Client: The target is a DUF4312 family protein from Erysipelotrichaceae, possibly one domain of it: MYKPISNFMGNNMESTQVLKTKKMEVKVSISGNDFNDTVGKLFQCMRKEVFQEIGKPVIQMDTEEVYFDDVQKTEKTEKFLFVFMPRKKDYFTITARINVIVKYIDLE

My starting design is a 71-residue minibinder: SPTATLFTEVDPRRGRVRLTLRLVVNGRLIAMLTRSFRSRRGPEWARKRTPALSRAMRRKLMRLAEEELAS

Here is the predicted structure of the unmutated complex.
Amino acid sequence: MYKPISNFMGNNMESTQVLKTKKMEVKVSISGNDFNDTVGKLFQCMRKEVFQEIGKPVIQMDTEEVYFDDVQKTEKTEKFLFVFMPRKKDYFTITARINVIVKYIDLE
Amino acid sequence: SPTATLFTEVDPRRGRVRLTLRLVVNGRLIAMLTRSFRSRRGPEWARKRTPALSRAMRRKLMRLAEEELAS
């Protein structure tokens, strides 16, 4: 452990632990046309919501549990500019609850 | 284990306060940030101003934390 080298008046130095821990649940709903890509976007969205909710420097984020509350697969018809060739393509909507443990710095 | 410690050092002769933040993640020192200011009102008043004085430190920490989480 490193200690500060400047100590002007003996006991004129104080130290405070400023790392805080918060458990939070994030509900996210994301849609896309590729399942694995959509799950990736789900976690990216979750991270953004955690950063916004905490509003302080996040040092560590551990995902504890993920509950996929709803996974819907919908067919879409695609058209091409020159030729109308209807094609059925999968479209996924994923709704999840994600439990995370967040460690952040709070200088208040 | 990450750990984050804020050191507040007061020099009453000069009316100066120094804040040093030490951040360790996985046994590795990733940040040691220092900011100083003068206070003519004494050390107790200066300690209560710590949140206002740490704004630039927080902004730099936000960038460093984002880089650490992205890696």

How does it sit?

Consultant: Every structure and outcome here comes from a prediction, with no assay behind it. The binder's first strand pairs with the target, its A4, L6, T8 and V10 making backbone hydrogen bonds to target V18, T16, E14 and N12. Its second strand and helix cover a largely nonpolar patch that includes target P57, I59 and I105. Binder R47 and R58 form salt bridges with target E14 and E108.

Client: Were the binder to carry R58->K, how would it fare?

Consultant: Likely on par with the start. Lysine gives up the helix's salt bridge to target E108 and only grazes that residue and P57. The positive charge remains, and the bridge itself seems dispensable.

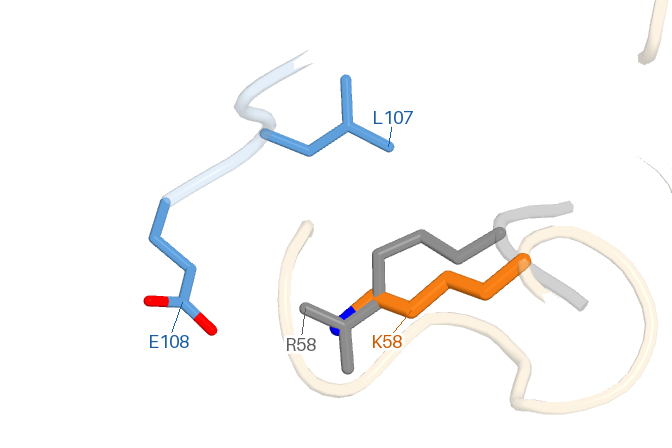
R58->K beside target L107 and E108, with the old side chain gray, the new one orange and target residues blue. In every panel, a dashed line is a polar contact in that particular model; the text goes by what most predictions agree on, which may be fewer bonds.

Client: What does A4->L do to binding?

Consultant: Nothing notable is predicted, though the pose shifts. Alanine, on the first strand, nestles against target V18, L19 and I105. Leucine meets V18 and L107, and its backbone bond moves to target T16 while binder P2 takes over the one to V18. The strand appears to slide to fit the bulk.

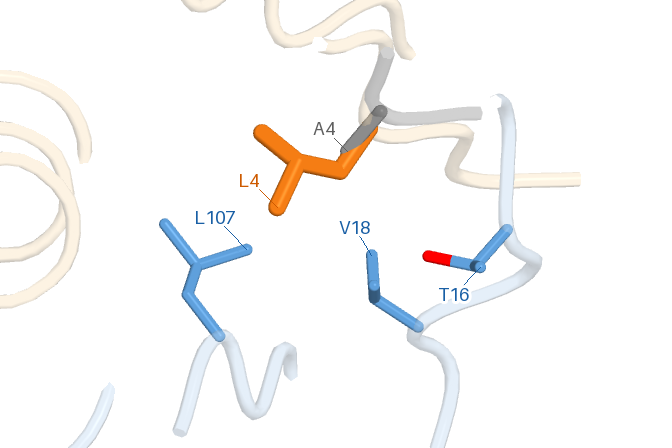
Overlay of A4->L with target T16, V18 and L107.

Client: Would P2->R make a stronger or a weaker candidate?

Consultant: Much weaker, the prediction says. This loop proline rests on target L19, Q60 and K103, and with arginine no reliable pose emerges. A long, flexible, positive side chain may suit a spot beside a lysine poorly.

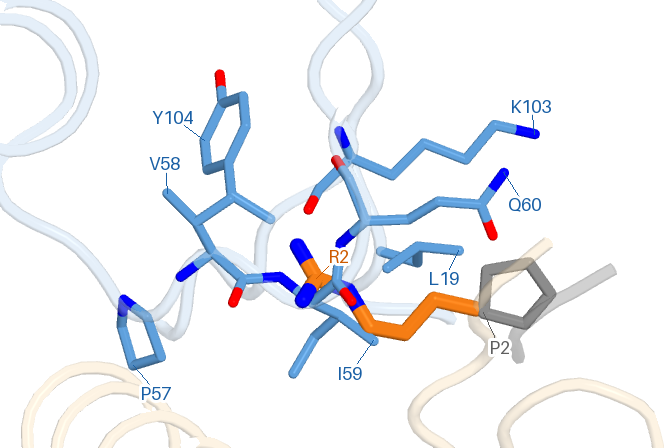
Overlay of P2->R with target L19, Q60, K103 and their neighbours.

Client: How would V25->T fare?

Consultant: Likely level with the working design, which is still the start. This second-strand valine only brushes target I59, and the similarly shaped threonine makes no lasting contact, so there is apparently little to lose.

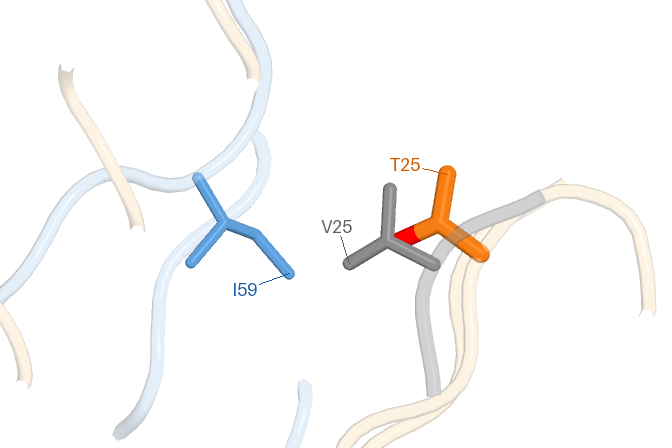
V25->T with target I59.

Client: What does L69->I do?

Consultant: Predicted binding holds steady. Near the helix's end, leucine lies against target F51, V58, I59 and Q60, whereas isoleucine just skims target R47 and M61. The contacts don't explain why losing that packing costs nothing evident.

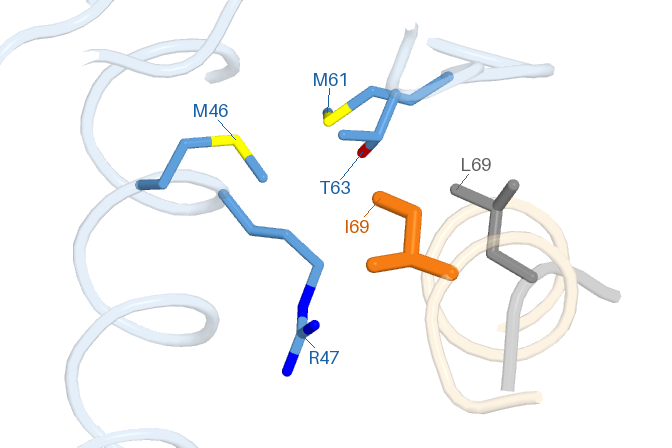
Overlay of L69->I with target M46, R47, M61 and T63.

Client: Is R18->K a stronger or a weaker candidate?

Consultant: Neither; it is modelled as equivalent. At this second-strand position, neither residue holds a contact with the target, and the charge is unchanged.

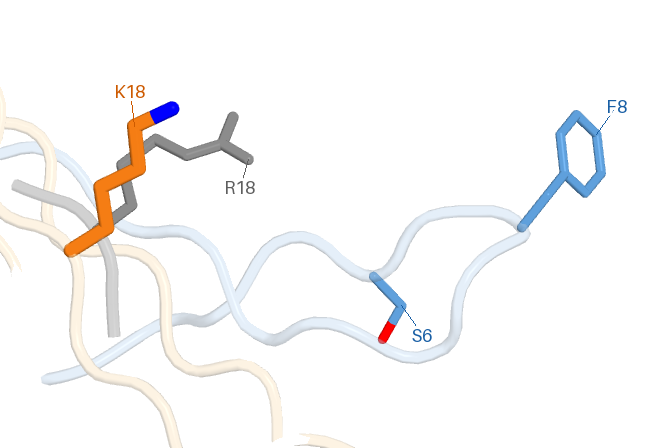
R18->K with target S6 and F8.

Client: Suppose the binder carries F7->V?

Consultant: It likely matches the working design. The first-strand phenylalanine touches target M13 and S15, and valine keeps only M13. The aromatic ring seems to add little.

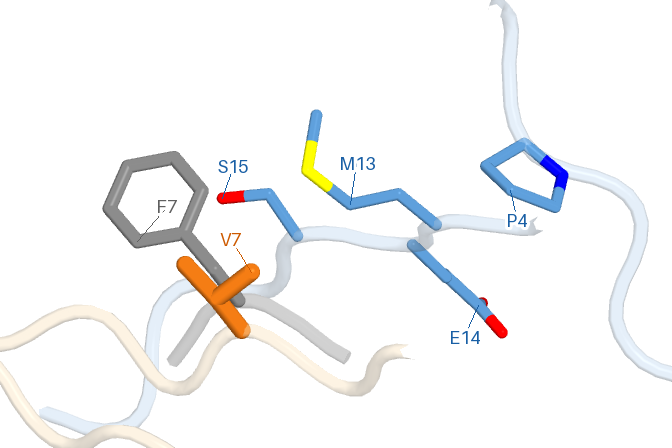
F7->V with target P4, M13, E14 and S15.

Client: What does A4->Q do to binding?

Consultant: It is predicted to weaken it sharply, leaving no dependable pose. Since leucine is accommodated, size alone is an unlikely cause. Glutamine probably brings its amide among target V18, L19 and I105, whose side chains offer no hydrogen bonds.

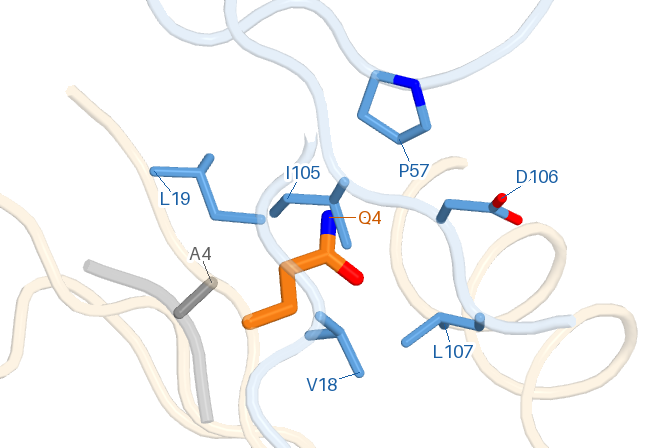
Overlay of A4->Q with target V18, L19, I105, L107 and their neighbours.

Client: Stronger or weaker with A4->D?

Consultant: Far weaker by prediction, again without a settled pose. Burying a carboxylate in alanine's nonpolar niche would strip away its water and give little back.

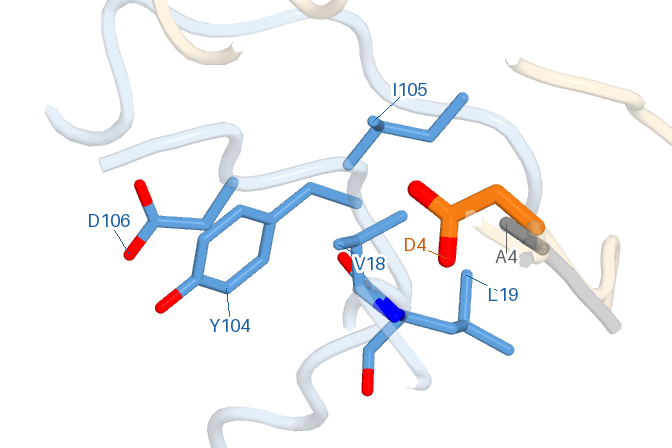
Overlay of A4->D with target V18, L19, I105 and their neighbours.

Client: How would F7->Q compare?

Consultant: Likely about the same. Like valine, glutamine keeps target M13 and loses S15. Aromatic, branched and polar residues all serve, which suggests this stretch of strand relies mainly on its backbone.

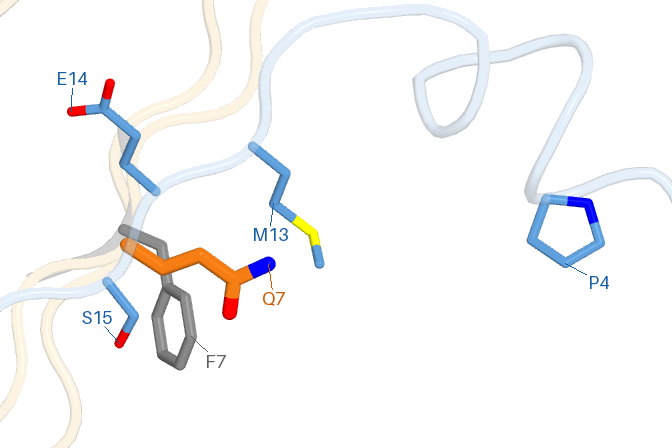
F7->Q with target P4, M13, E14 and S15.

Client: What is the effect of L23->Y?

Consultant: Predicted binding falls steeply, and the complex has no convincing arrangement. Leucine reaches from the second strand to target I59 and I105. Tyrosine's rigid ring and hydroxyl may be too bulky or too polar for that space.

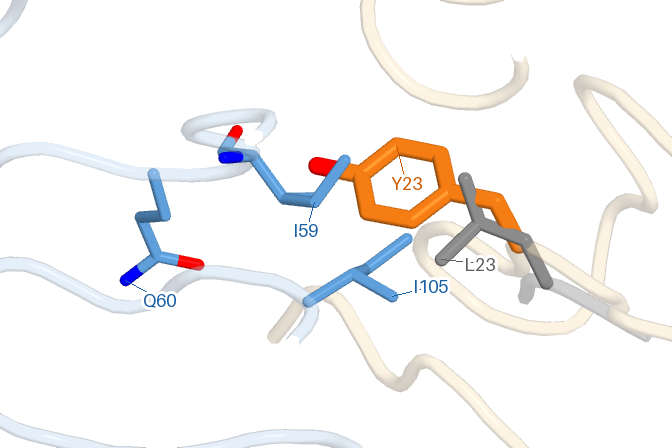
Overlay of L23->Y with target I59, Q60 and I105.

Client: Would L61->Q be stronger or weaker?

Consultant: It seems equivalent in the prediction, with a shifted pose. The helix leucine sits on target P57 and I105, while glutamine touches V58. Binder M57 moves onto P57 and I105, perhaps compensating, though binder S54 and M62 lose their contacts with target L107 and P57, respectively.

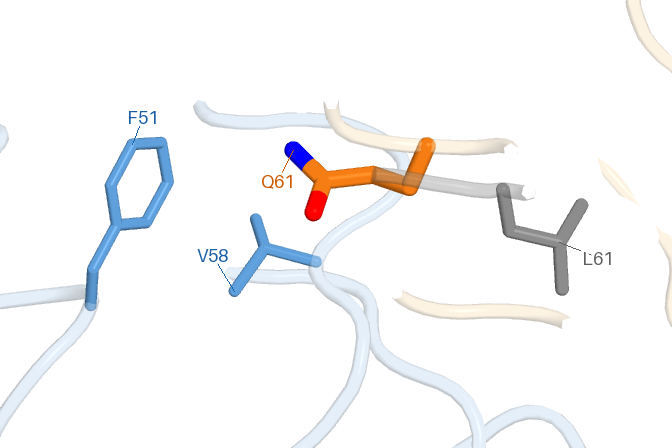
Overlay of L61->Q with target F51 and V58.

Client: And were the binder to carry L61->A?

Consultant: Likely far worse, with no trustworthy pose. Alanine presumably leaves a gap where leucine covers target P57 and I105. Given the glutamine result, side-chain size may matter more here than strictly nonpolar character.

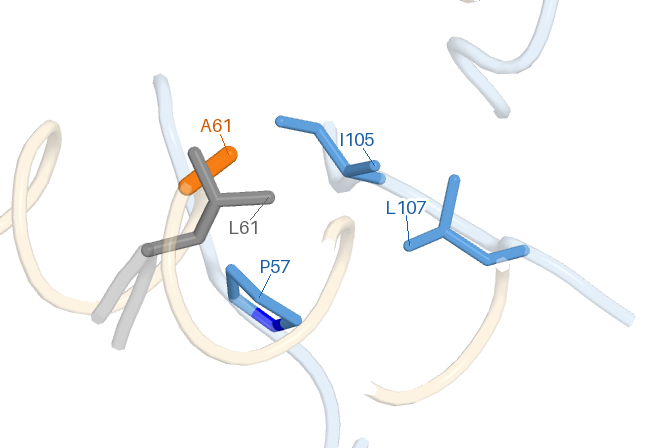
Overlay of L61->A with target P57, I105 and L107.

Client: What does A4->M do?

Consultant: Expected binding barely changes, but the pose is different. As with leucine, the backbone bond moves from target V18 to T16, and the side chain meets L107. Larger nonpolar residues appear acceptable here at the price of repositioning the binder.

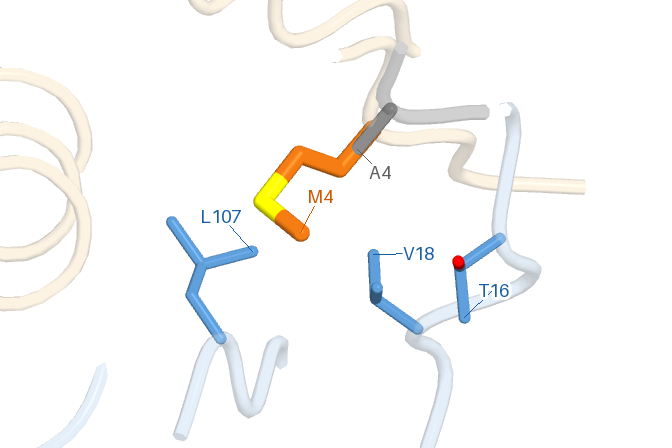
Overlay of A4->M with target T16, V18 and L107.

Client: Is E66->M a stronger or a weaker candidate?

Consultant: Stronger, by prediction, and it becomes the working design. The helix glutamate has no stable contact, while methionine lies on target K56 and P57, plausibly because its flexible, nonpolar chain suits the proline ring and the lysine's hydrocarbon stem.

The pose also shifts. Binder R58 gains a hydrogen bond to the backbone of target L107, binder L61 reaches L107, and binder M62 meets target D106. Meanwhile binder A4, L23 and S54 lose target I105, I59 and L107, respectively. The benefit may owe something to this reseating too.

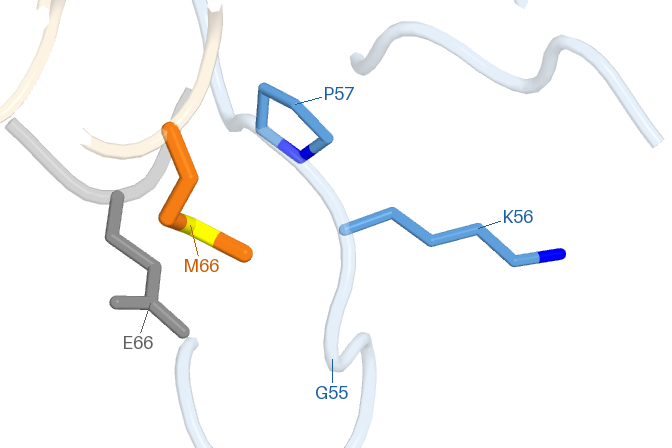
Overlay of E66->M with target G55, K56 and P57.

Client: With that in place, how would R49->K fare?

Consultant: Likely better, so the working design now carries both substitutions. Neither residue at this helix position keeps contact with the target. Elsewhere, binder P2 and L69 gain packing on target I59. The effect looks indirect, and the contacts don't reveal how it arises.

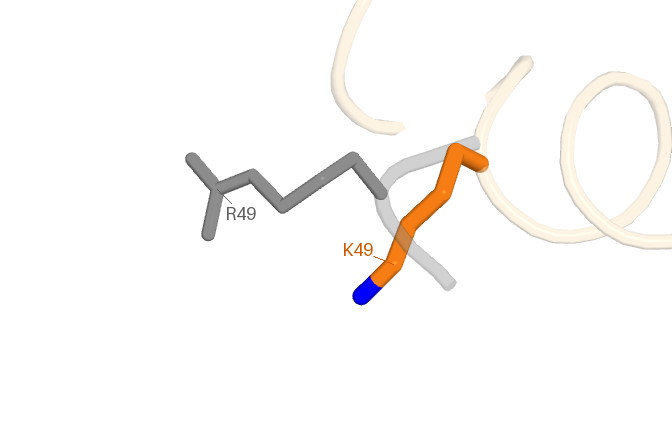
Overlay of R49->K, with no target residue close enough to draw.

Client: What does R58->E do to binding?

Consultant: It greatly weakens predicted binding, and no credible pose remains. In the working design, arginine lies against target L107 and hydrogen-bonds to its backbone. Glutamate cannot donate that bond and may be repelled by target E108. Lysine's tolerance in the starting design fits a preference for positive charge.

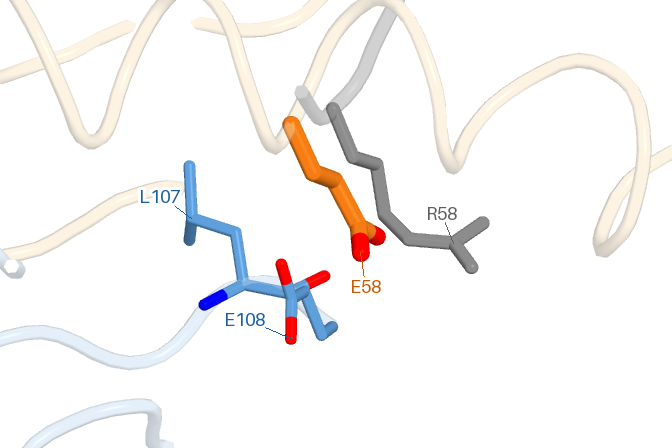
Overlay of R58->E with target L107 and E108.

Client: Would R47->Q be stronger or weaker?

Consultant: Neither, as modelled, so the working design keeps arginine. In this pose the helix arginine rests against target N11, without its original salt bridge. Glutamine hydrogen-bonds to the N11 backbone instead, apparently an even trade.

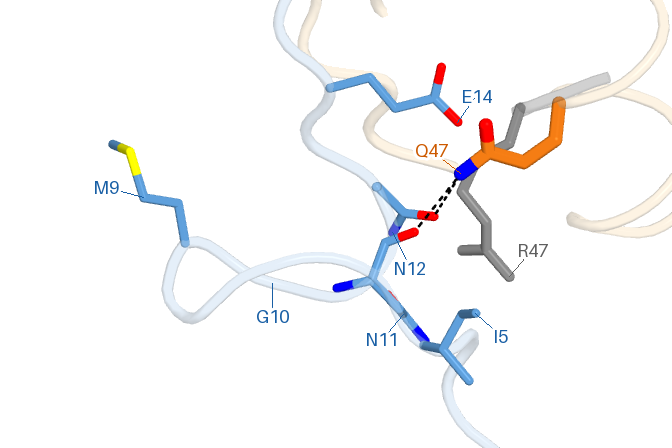
R47->Q with target M9, N11, N12, E14 and their neighbours.

Client: How would the binder fare with L23->E?

Consultant: Likely much worse than the working design, with no well-defined pose. Leucine now packs against target I105, and glutamate would probably bury a charge there. Together with tyrosine, it suggests a need for a medium-sized nonpolar residue.

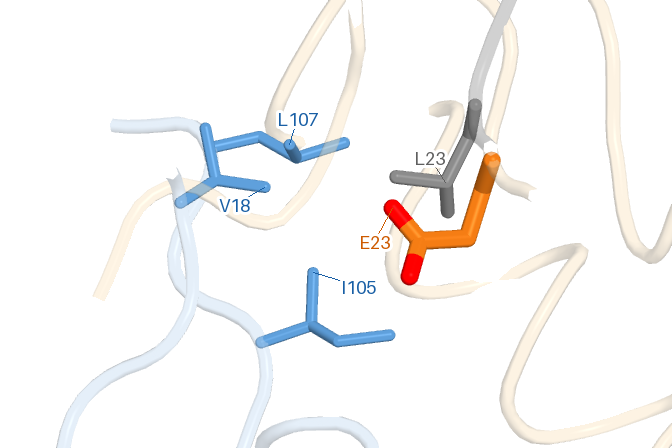
Overlay of L23->E with target V18, I105 and L107.

Client: Which design comes out best overall?

Consultant: The one carrying E66->M/R49->K, predicted to be far better than the start and to form a confidently modelled interface: SPTATLFTEVDPRRGRVRLTLRLVVNGRLIAMLTRSFRSRRGPEWARKKTPALSRAMRRKLMRLAMEELAS

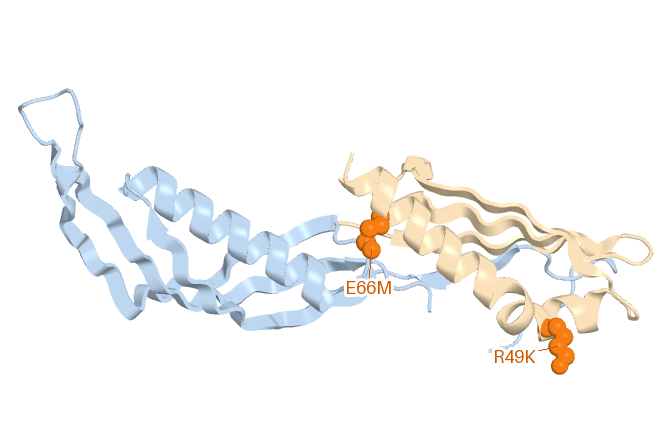
The whole final complex, with the target pale blue, the binder pale orange and the side chains that differ from the start as orange spheres.

Client: What does this target want from a binder?

Consultant: The predictions favor a strand paired along target N12 to V18 through binder positions 4, 6, 8 and 10, next to nonpolar cover for target P57, I59, I105 and L107.

On the binder, that means keeping proline at 2, a nonpolar residue at 4, leucine at 23 and a side chain of about leucine's size at 61. Alanine at 4 preserves the strand pairing, while larger nonpolar residues shift it. Methionine at 66 joins M62 over target K56 and P57, and position 58 suits a positive residue near target L107 and E108. Lysine is favored at 49, for unclear reasons. Binder positions 7, 18, 25, 47 and 69 tolerate the substitutions tried.

The predictions argue against arginine at 2, polar or charged residues at 4, tyrosine or glutamate at 23, a negative charge at 58, and shrinking 61 to alanine.